# Editing a nanobody against ribonuclease P protein

The target is the ribonuclease P protein component of Candidatus Wolfebacteria.

Target sequence: MLQKFFRLPIQEWMKDKKSKTIAIKGNFFIVRKRENGKNFSRFGVLASAKVFRGAVKRNRIKRKIFEAIRVSGLCQIPGKDILISVLPVAAGLPEEKIMESLPIILEKI

Starting nanobody, numbered sequentially like the target: QVQLQESGGGLVQAGGSLRLSCAASGNLFNVLATGWYRQAPGKEREFVAGIFDNGDTVYADSVKGRFTISRDNAKNTVYLQMNSLKPEDTAVYYCAVIKDDADGPDFWSEYWGQGTQVTVSS

Co-folded model of the target and the binder:
Amino acid sequence: MLQKFFRLPIQEWMKDKKSKTIAIKGNFFIVRKRENGKNFSRFGVLASAKVFRGAVKRNRIKRKIFEAIRVSGLCQIPGKDILISVLPVAAGLPEEKIMESLPIILEKI
Amino acid sequence: QVQLQESGGGLVQAGGSLRLSCAASGNLFNVLATGWYRQAPGKEREFVAGIFDNGDTVYADSVKGRFTISRDNAKNTVYLQMNSLKPEDTAVYYCAVIKDDADGPDFWSEYWGQGTQVTVSS
Repeated sequence: MLQKFFRLPIQEWMKDKKSKTIAIKGNFFIVRKRENGKNFSRFGVLASAKVFRGAVKRNRIKRKIFEAIRVSGLCQIPGKDILISVLPVAAGLPEEKIMESLPIILEKI
Repeated sequence: QVQLQESGGGLVQAGGSLRLSCAASGNLFNVLATGWYRQAPGKEREFVAGIFDNGDTVYADSVKGRFTISRDNAKNTVYLQMNSLKPEDTAVYYCAVIKDDADGPDFWSEYWGQGTQVTVSS
């Protein structure tokens, strides 16, 4: 699991209306990035109840995404706050299909 | 604002075909995907097929090989060609557009049509 130190507090992101945000589009994800001024990057994951109605599946998808980020070493890249939102087109698809697309969008960070 | 109008539904015999259309108008910048969903009586709405901004497509397993999603950008219209229809395909079919929305709580927003009824008789 990605350690809490590398997790982006979503409320902190939501309150900041002034930072420049860059959007990176994928098939099942939209990724937003901002500069954070730190020697490392932080990651947040949004998996809305609108996309995954069951909390168990929602939490499992989040855990898988955080684990992929941990293994990738992306938190060692300095200076970025990264927010990953799962799109509604992912609903009803096998988790494996959703997860296959994640490395593609992570490379663009 | 995005407005969506579905058409092409109706009554068809099992084994038959229908083509649904989803005509989109309004603010079509920053569209991420257009999807087809369906809802049978007493069941939850389920994903059927989607087409992404880059042209990639995705299908639910229950319709793969029978349904084809396509897009005509000149008409801002997405189509669902439904072949080899079965009674279990009976549902109201909805199209939805997903847009990038930097200010929304989920960072995307959805726009839905009113639906078109598809009824497949045995």

All structures here are modeled, so every effect on binding is a prediction and not a measurement.

## W108V and E110I

With W108V and E110I in CDR3, the design scores below the starting nanobody. Binder W108 lies against target K50, V51, L87 and P88 and hydrogen-bonds to S85 and the V86 backbone. Valine, small and unable to form side-chain hydrogen bonds, only grazes L87. Since I110 keeps its contact with target P88, losing tryptophan is the likelier cause.

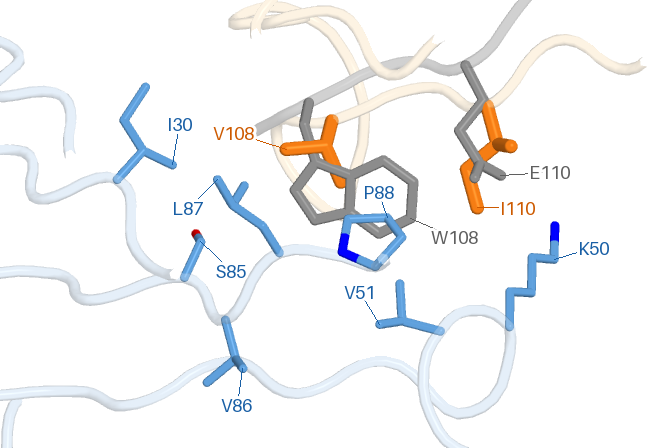
W108V and E110I near target K50, S85, L87 and P88, with old side chains gray, new ones orange and target residues blue. Dashes in these pictures mark polar contacts in a single prediction; the text goes by what most predictions agree on, which may be fewer bonds.

## N30M, F52I, D106E and F107H

Combining N30M, F52I, D106E and F107H is predicted to be strongly deleterious. No reliable binding arrangement emerges. Originally, binder F52 in CDR2 meets target N27, F28 and V89, D106 forms a salt bridge with target K50, and F107 covers a largely hydrophobic patch. Any of these could be disrupted.

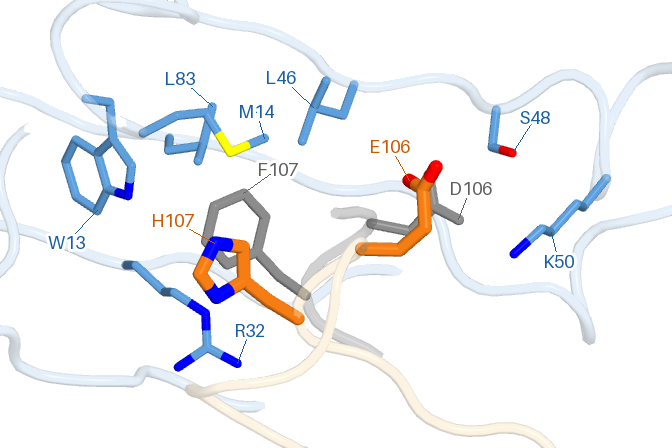
F107H and D106E, overlaid on the earlier pose, near target W13, M14, R32 and K50.

## L32R, F52L, Y59K and D100T

The design carrying L32R, F52L, Y59K and D100T is far inferior by the score. Its placement on the target is uncertain. L32R in CDR1 introduces positive charge where leucine touches target K25 and L87, while D100T removes the salt-bridge partner of target R32. Both are plausible liabilities, though neither is isolated.

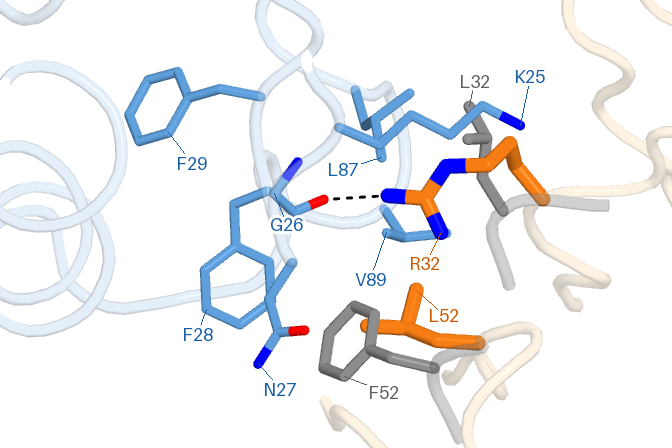
L32R and F52L near target K25, N27, F28 and L87.

## F29G and F107V

Together, F29G and F107V are predicted to bind more tightly, and this becomes the working design. Binder position 29 has no lasting target contact either way. V107 gives up phenylalanine's contacts with target W13, M14 and L46, but still touches R32 and L83 and keeps the backbone hydrogen bond to R32. Elsewhere, binder Y37 gains a hydrogen bond to the target P88 backbone, F47 reaches V89, and V58 reaches F28. The nanobody may settle better overall, through either edit.

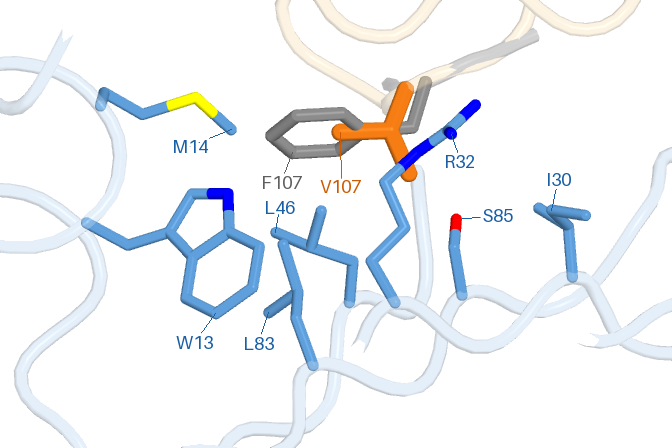
F107V near target W13, M14, R32, L46 and L83.

## D53G, D103L, G104D and D106S

D53G, D103L, G104D and D106S put the design far below the working design. The model finds no convincing complex. The first three positions only skim the target, whereas binder D106 pairs with target K50 and hydrogen-bonds to S48 and S85. Serine cannot supply that negative charge, which may contribute.

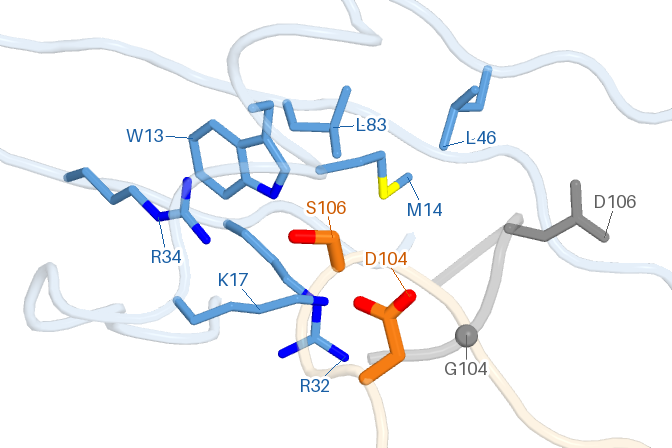
D106S and G104D, overlaid on the earlier pose, near target M14, K17 and R32.

## V58L, G104S, V107L and W108Y

The set V58L, G104S, V107L and W108Y is expected to hurt. Binder L107 adds contacts with target L46 and S85, but L58 loses F28 and K97, and S104 remains peripheral. Binder Y108 hydrogen-bonds to target S48 and keeps L87 and P88, yet loses K50, V51 and the bonds to S85 and V86. Tyrosine appears to replace tryptophan only in part.

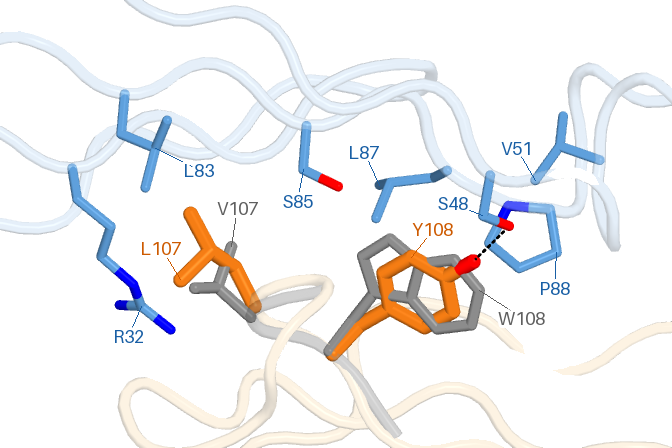
W108Y and V107L near target R32, S48, S85, L87 and P88.

## F52W, D100F, D101Q and A102Y

With F52W, D100F, D101Q and A102Y, the nanobody is predicted to bind much more weakly. No dependable pose remains. CDR3 loses acidic groups near target R32, including the D100 salt bridge, and gains bulky rings, while tryptophan may crowd target N27 and F28.

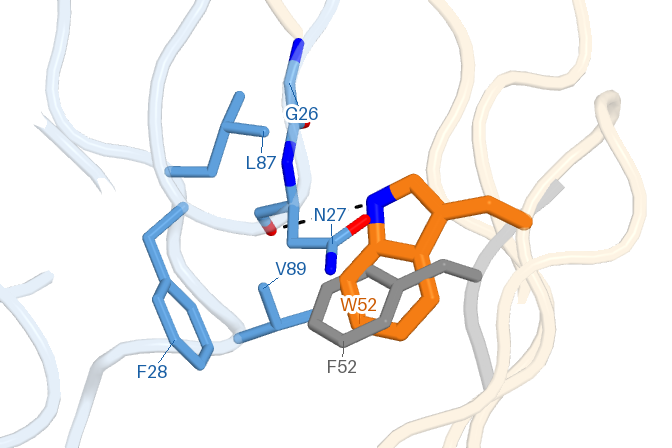
F52W near target N27, F28 and V89.

## G104L

G104L alone scores below the working design. Both residues merely brush target M14, so direct contacts explain little. Binder D100 and A102 gain contacts with target I30 and R32, while Y37 loses its bond to P88. A bulky residue replacing flexible glycine may shift CDR3.

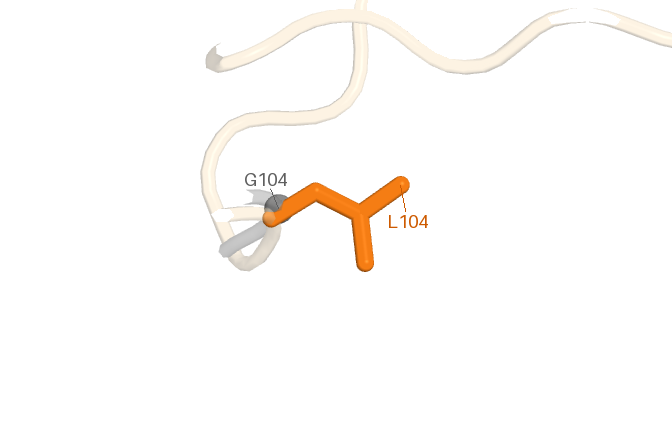
G104L, with no target residue near enough to draw.

## L32W and D106R

Pairing L32W with D106R is predicted to be severely deleterious. The binding mode becomes uncertain. Tryptophan may be too large for the place leucine fills against target K25, I30 and L87, and arginine could turn attraction to target K50 into repulsion.

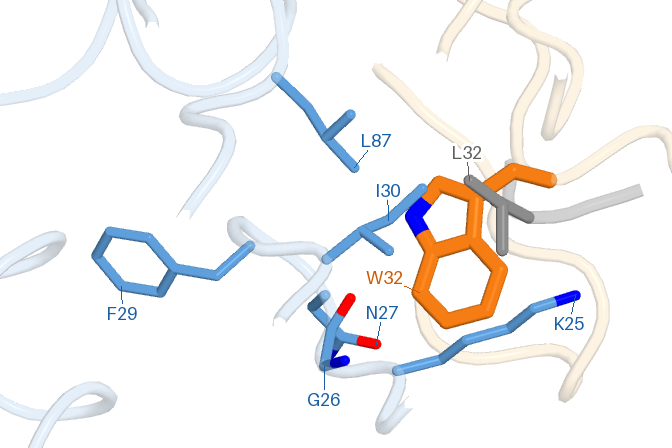
L32W near target K25, I30 and L87.

## Y59W

Y59W is predicted to be neutral and is not retained. Either ring at this CDR2 position makes only glancing contact with target L93, so the extra bulk apparently has little to act on.

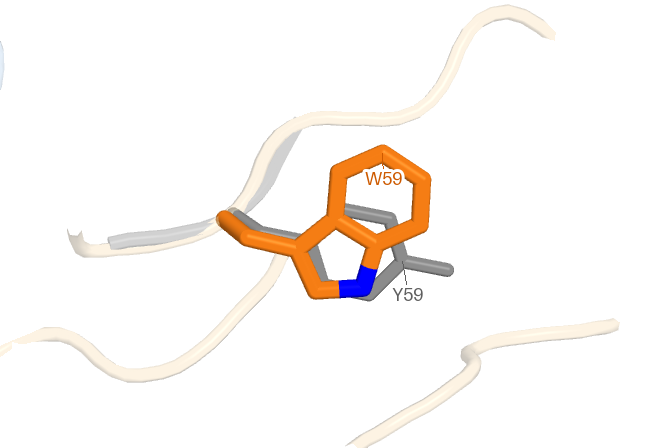
Y59W, with no target residue within drawing range.

## F52H and D100E

Despite their modest chemistry, F52H and D100E score far below the working design. The nanobody cannot be placed reliably. Histidine brings polarity toward target F28 and V89, and glutamate's extra length may misalign the salt bridge with target R32. Either could be responsible.

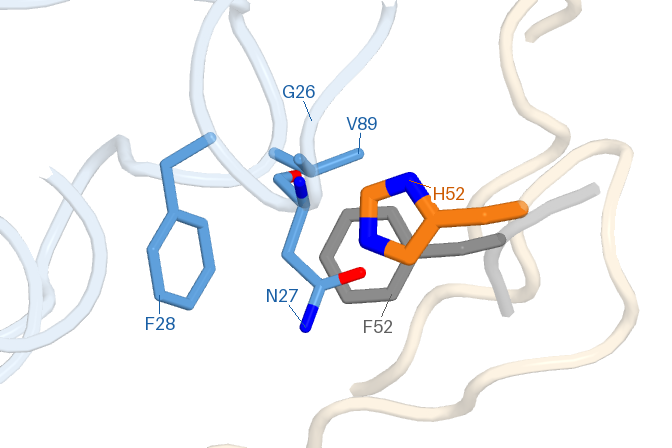
F52H near target N27, F28 and V89.

## F52L

By itself, F52L scores about level with the working design, which keeps phenylalanine. Leucine loses target F28 but retains N27 and V89, so an aromatic ring seems dispensable. The earlier large decline involving F52L therefore probably owes more to its companion edits.

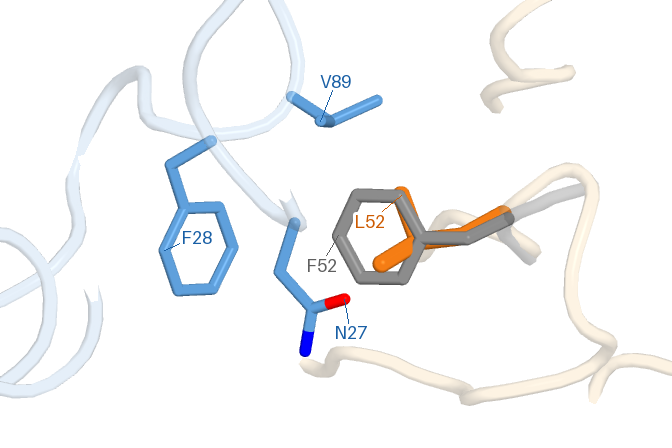
F52L beside target N27, F28 and V89.

## D100Y and A102L

The D100Y and A102L design is inferior by the score. Binder Y100 rests against target K25 and I30, and L102 against A23 and I30. However, the salt bridge to target R32 disappears, as do binder Y37's bond to P88 and V58's contact with F28. The added hydrophobic contact apparently does not repay these losses.

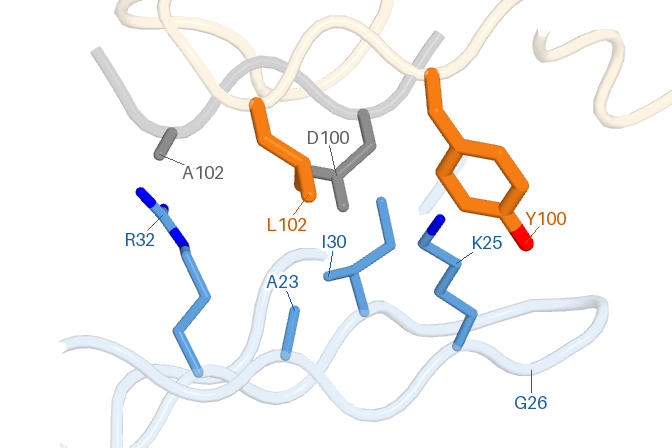
D100Y and A102L near target A23, K25, I30 and R32.

## D56Q, D103E, P105W and V107Y

D56Q, D103E, P105W and V107Y together are predicted to weaken binding. Binder Q56 preserves the hydrogen bond to target N27, while E103 and W105 contribute little contact. Binder Y107 reaches target W13 and M14 but loses the backbone bond to R32, and D106 loses its salt bridge with K50. Added bulk or the loss of proline may displace the loop.

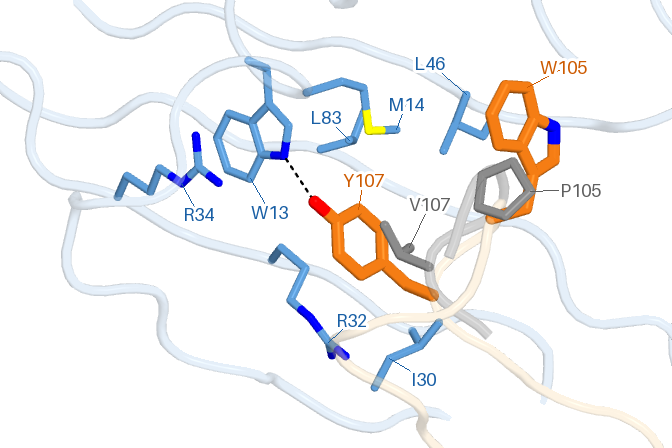
V107Y and P105W near target W13, M14, R32 and L83.

## A33P and I98Y

A33P with I98Y is expected to hurt considerably. Binder P33 touches target L87, and Y98 keeps isoleucine's contact with P88. Although binder E110 gains a salt bridge with target K50, D106 and W108 both lose their hydrogen bonds to S85. Proline's rigidity or tyrosine's size may push CDR3 off this target strand.

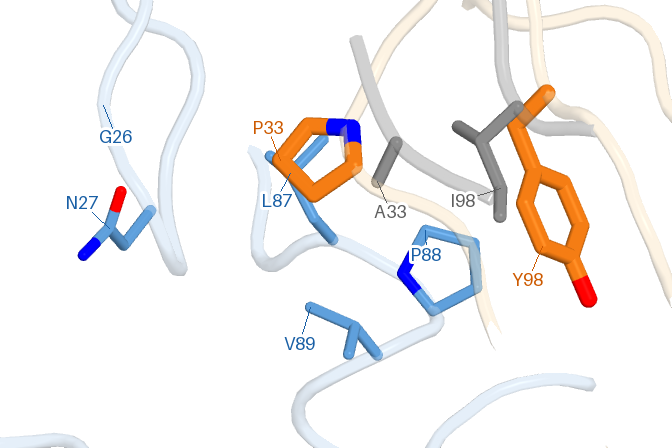
A33P and I98Y near target L87, P88 and V89.

## E110M

E110M is predicted to be beneficial and joins the working design. In the preceding model, glutamate at this CDR3 position only grazes target K50 and P88. Methionine lies against P88, and its flexible, nonpolar side chain plausibly suits the proline ring in this setting.

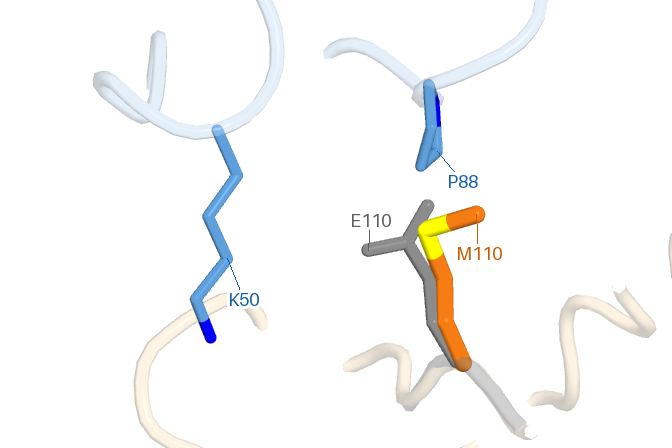
E110M near target K50 and P88.

## V107L

V107L alone is predicted to be neutral, so valine stays. Leucine preserves the backbone bond to target R32 and extends to L46, L83 and S85. More contact does not automatically mean a better score.

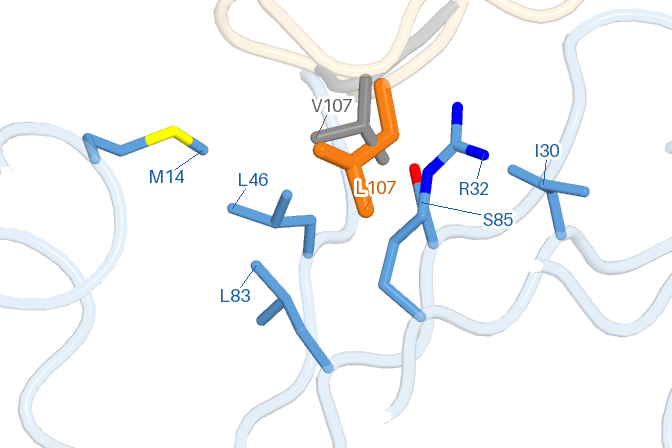
V107L near target R32, L46, L83 and S85.

## I98V, G104S, V107L and M110E

The combination of I98V, G104S, V107L and M110E is superior by the score and becomes the working design. Binder V98 and the restored E110 both touch target P88, L107 again reaches L46, L83 and S85, and S104 has no persistent contact. Elsewhere, binder A33 gains target V89, D100 gains I30, and F47 trades A91 for L93. The smaller V98 might let the surfaces settle together, but no edit can be credited alone. G104S and V107L also appear in an earlier, lower-scoring design, which points to V58L or W108Y as the likelier problem there.

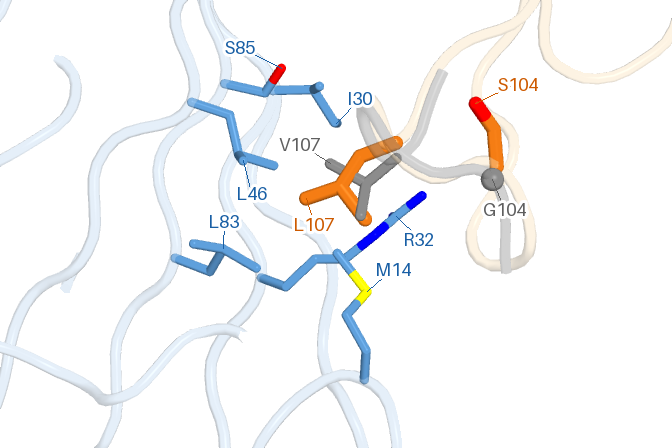
V107L and G104S near target M14, R32, L46 and L83.

## The resulting nanobody

This last design is the best overall, scoring far above the start with a confidently predicted interface. Its net edits are F29G, I98V, G104S and F107L.

Final sequence: QVQLQESGGGLVQAGGSLRLSCAASGNLGNVLATGWYRQAPGKEREFVAGIFDNGDTVYADSVKGRFTISRDNAKNTVYLQMNSLKPEDTAVYYCAVVKDDADSPDLWSEYWGQGTQVTVSS

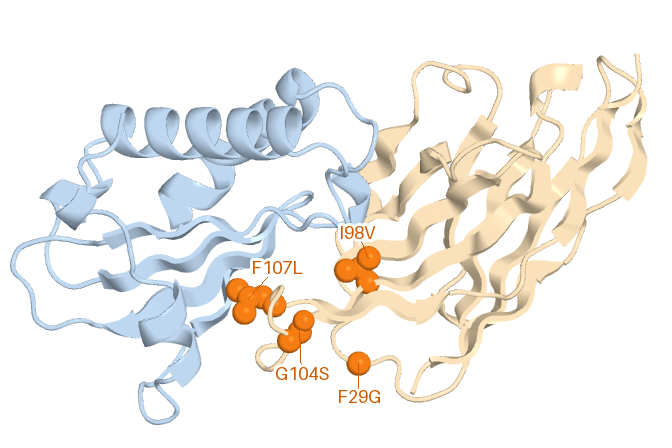
The whole final complex, with the target pale blue, the binder pale orange and side chains that differ from the start as orange spheres.

## What the target wants

The predictions favor a CDR3 anchored along target S85 to P88. Tryptophan at binder position 108 supplies both broad contact and hydrogen bonds, and designs replacing it score lower. Position 107 suits valine or leucine, with its backbone bonded to target R32. Aspartates at binder positions 100 and 106 complement target R32 and K50, although they are only ever replaced alongside other edits. In the final model, framework E44 also pairs with target R53.

Around target F28 and L87 to L93, the favored binder residues are nonpolar and of moderate or small size: L32, A33, F47, V58, V98, and phenylalanine or leucine at 52. Binder N54 and D56 offer hydrogen bonds to target N27. Position 110 accommodates methionine or glutamate against target P88, depending on the surrounding sequence.

The predictions argue against leucine at binder position 104 and, less directly, against bulky replacements at 32, 98 and 100 or positive charge facing target K25 and K50. Above all, they disfavor gaining hydrophobic contact at the expense of CDR3's salt bridges and hydrogen bonds.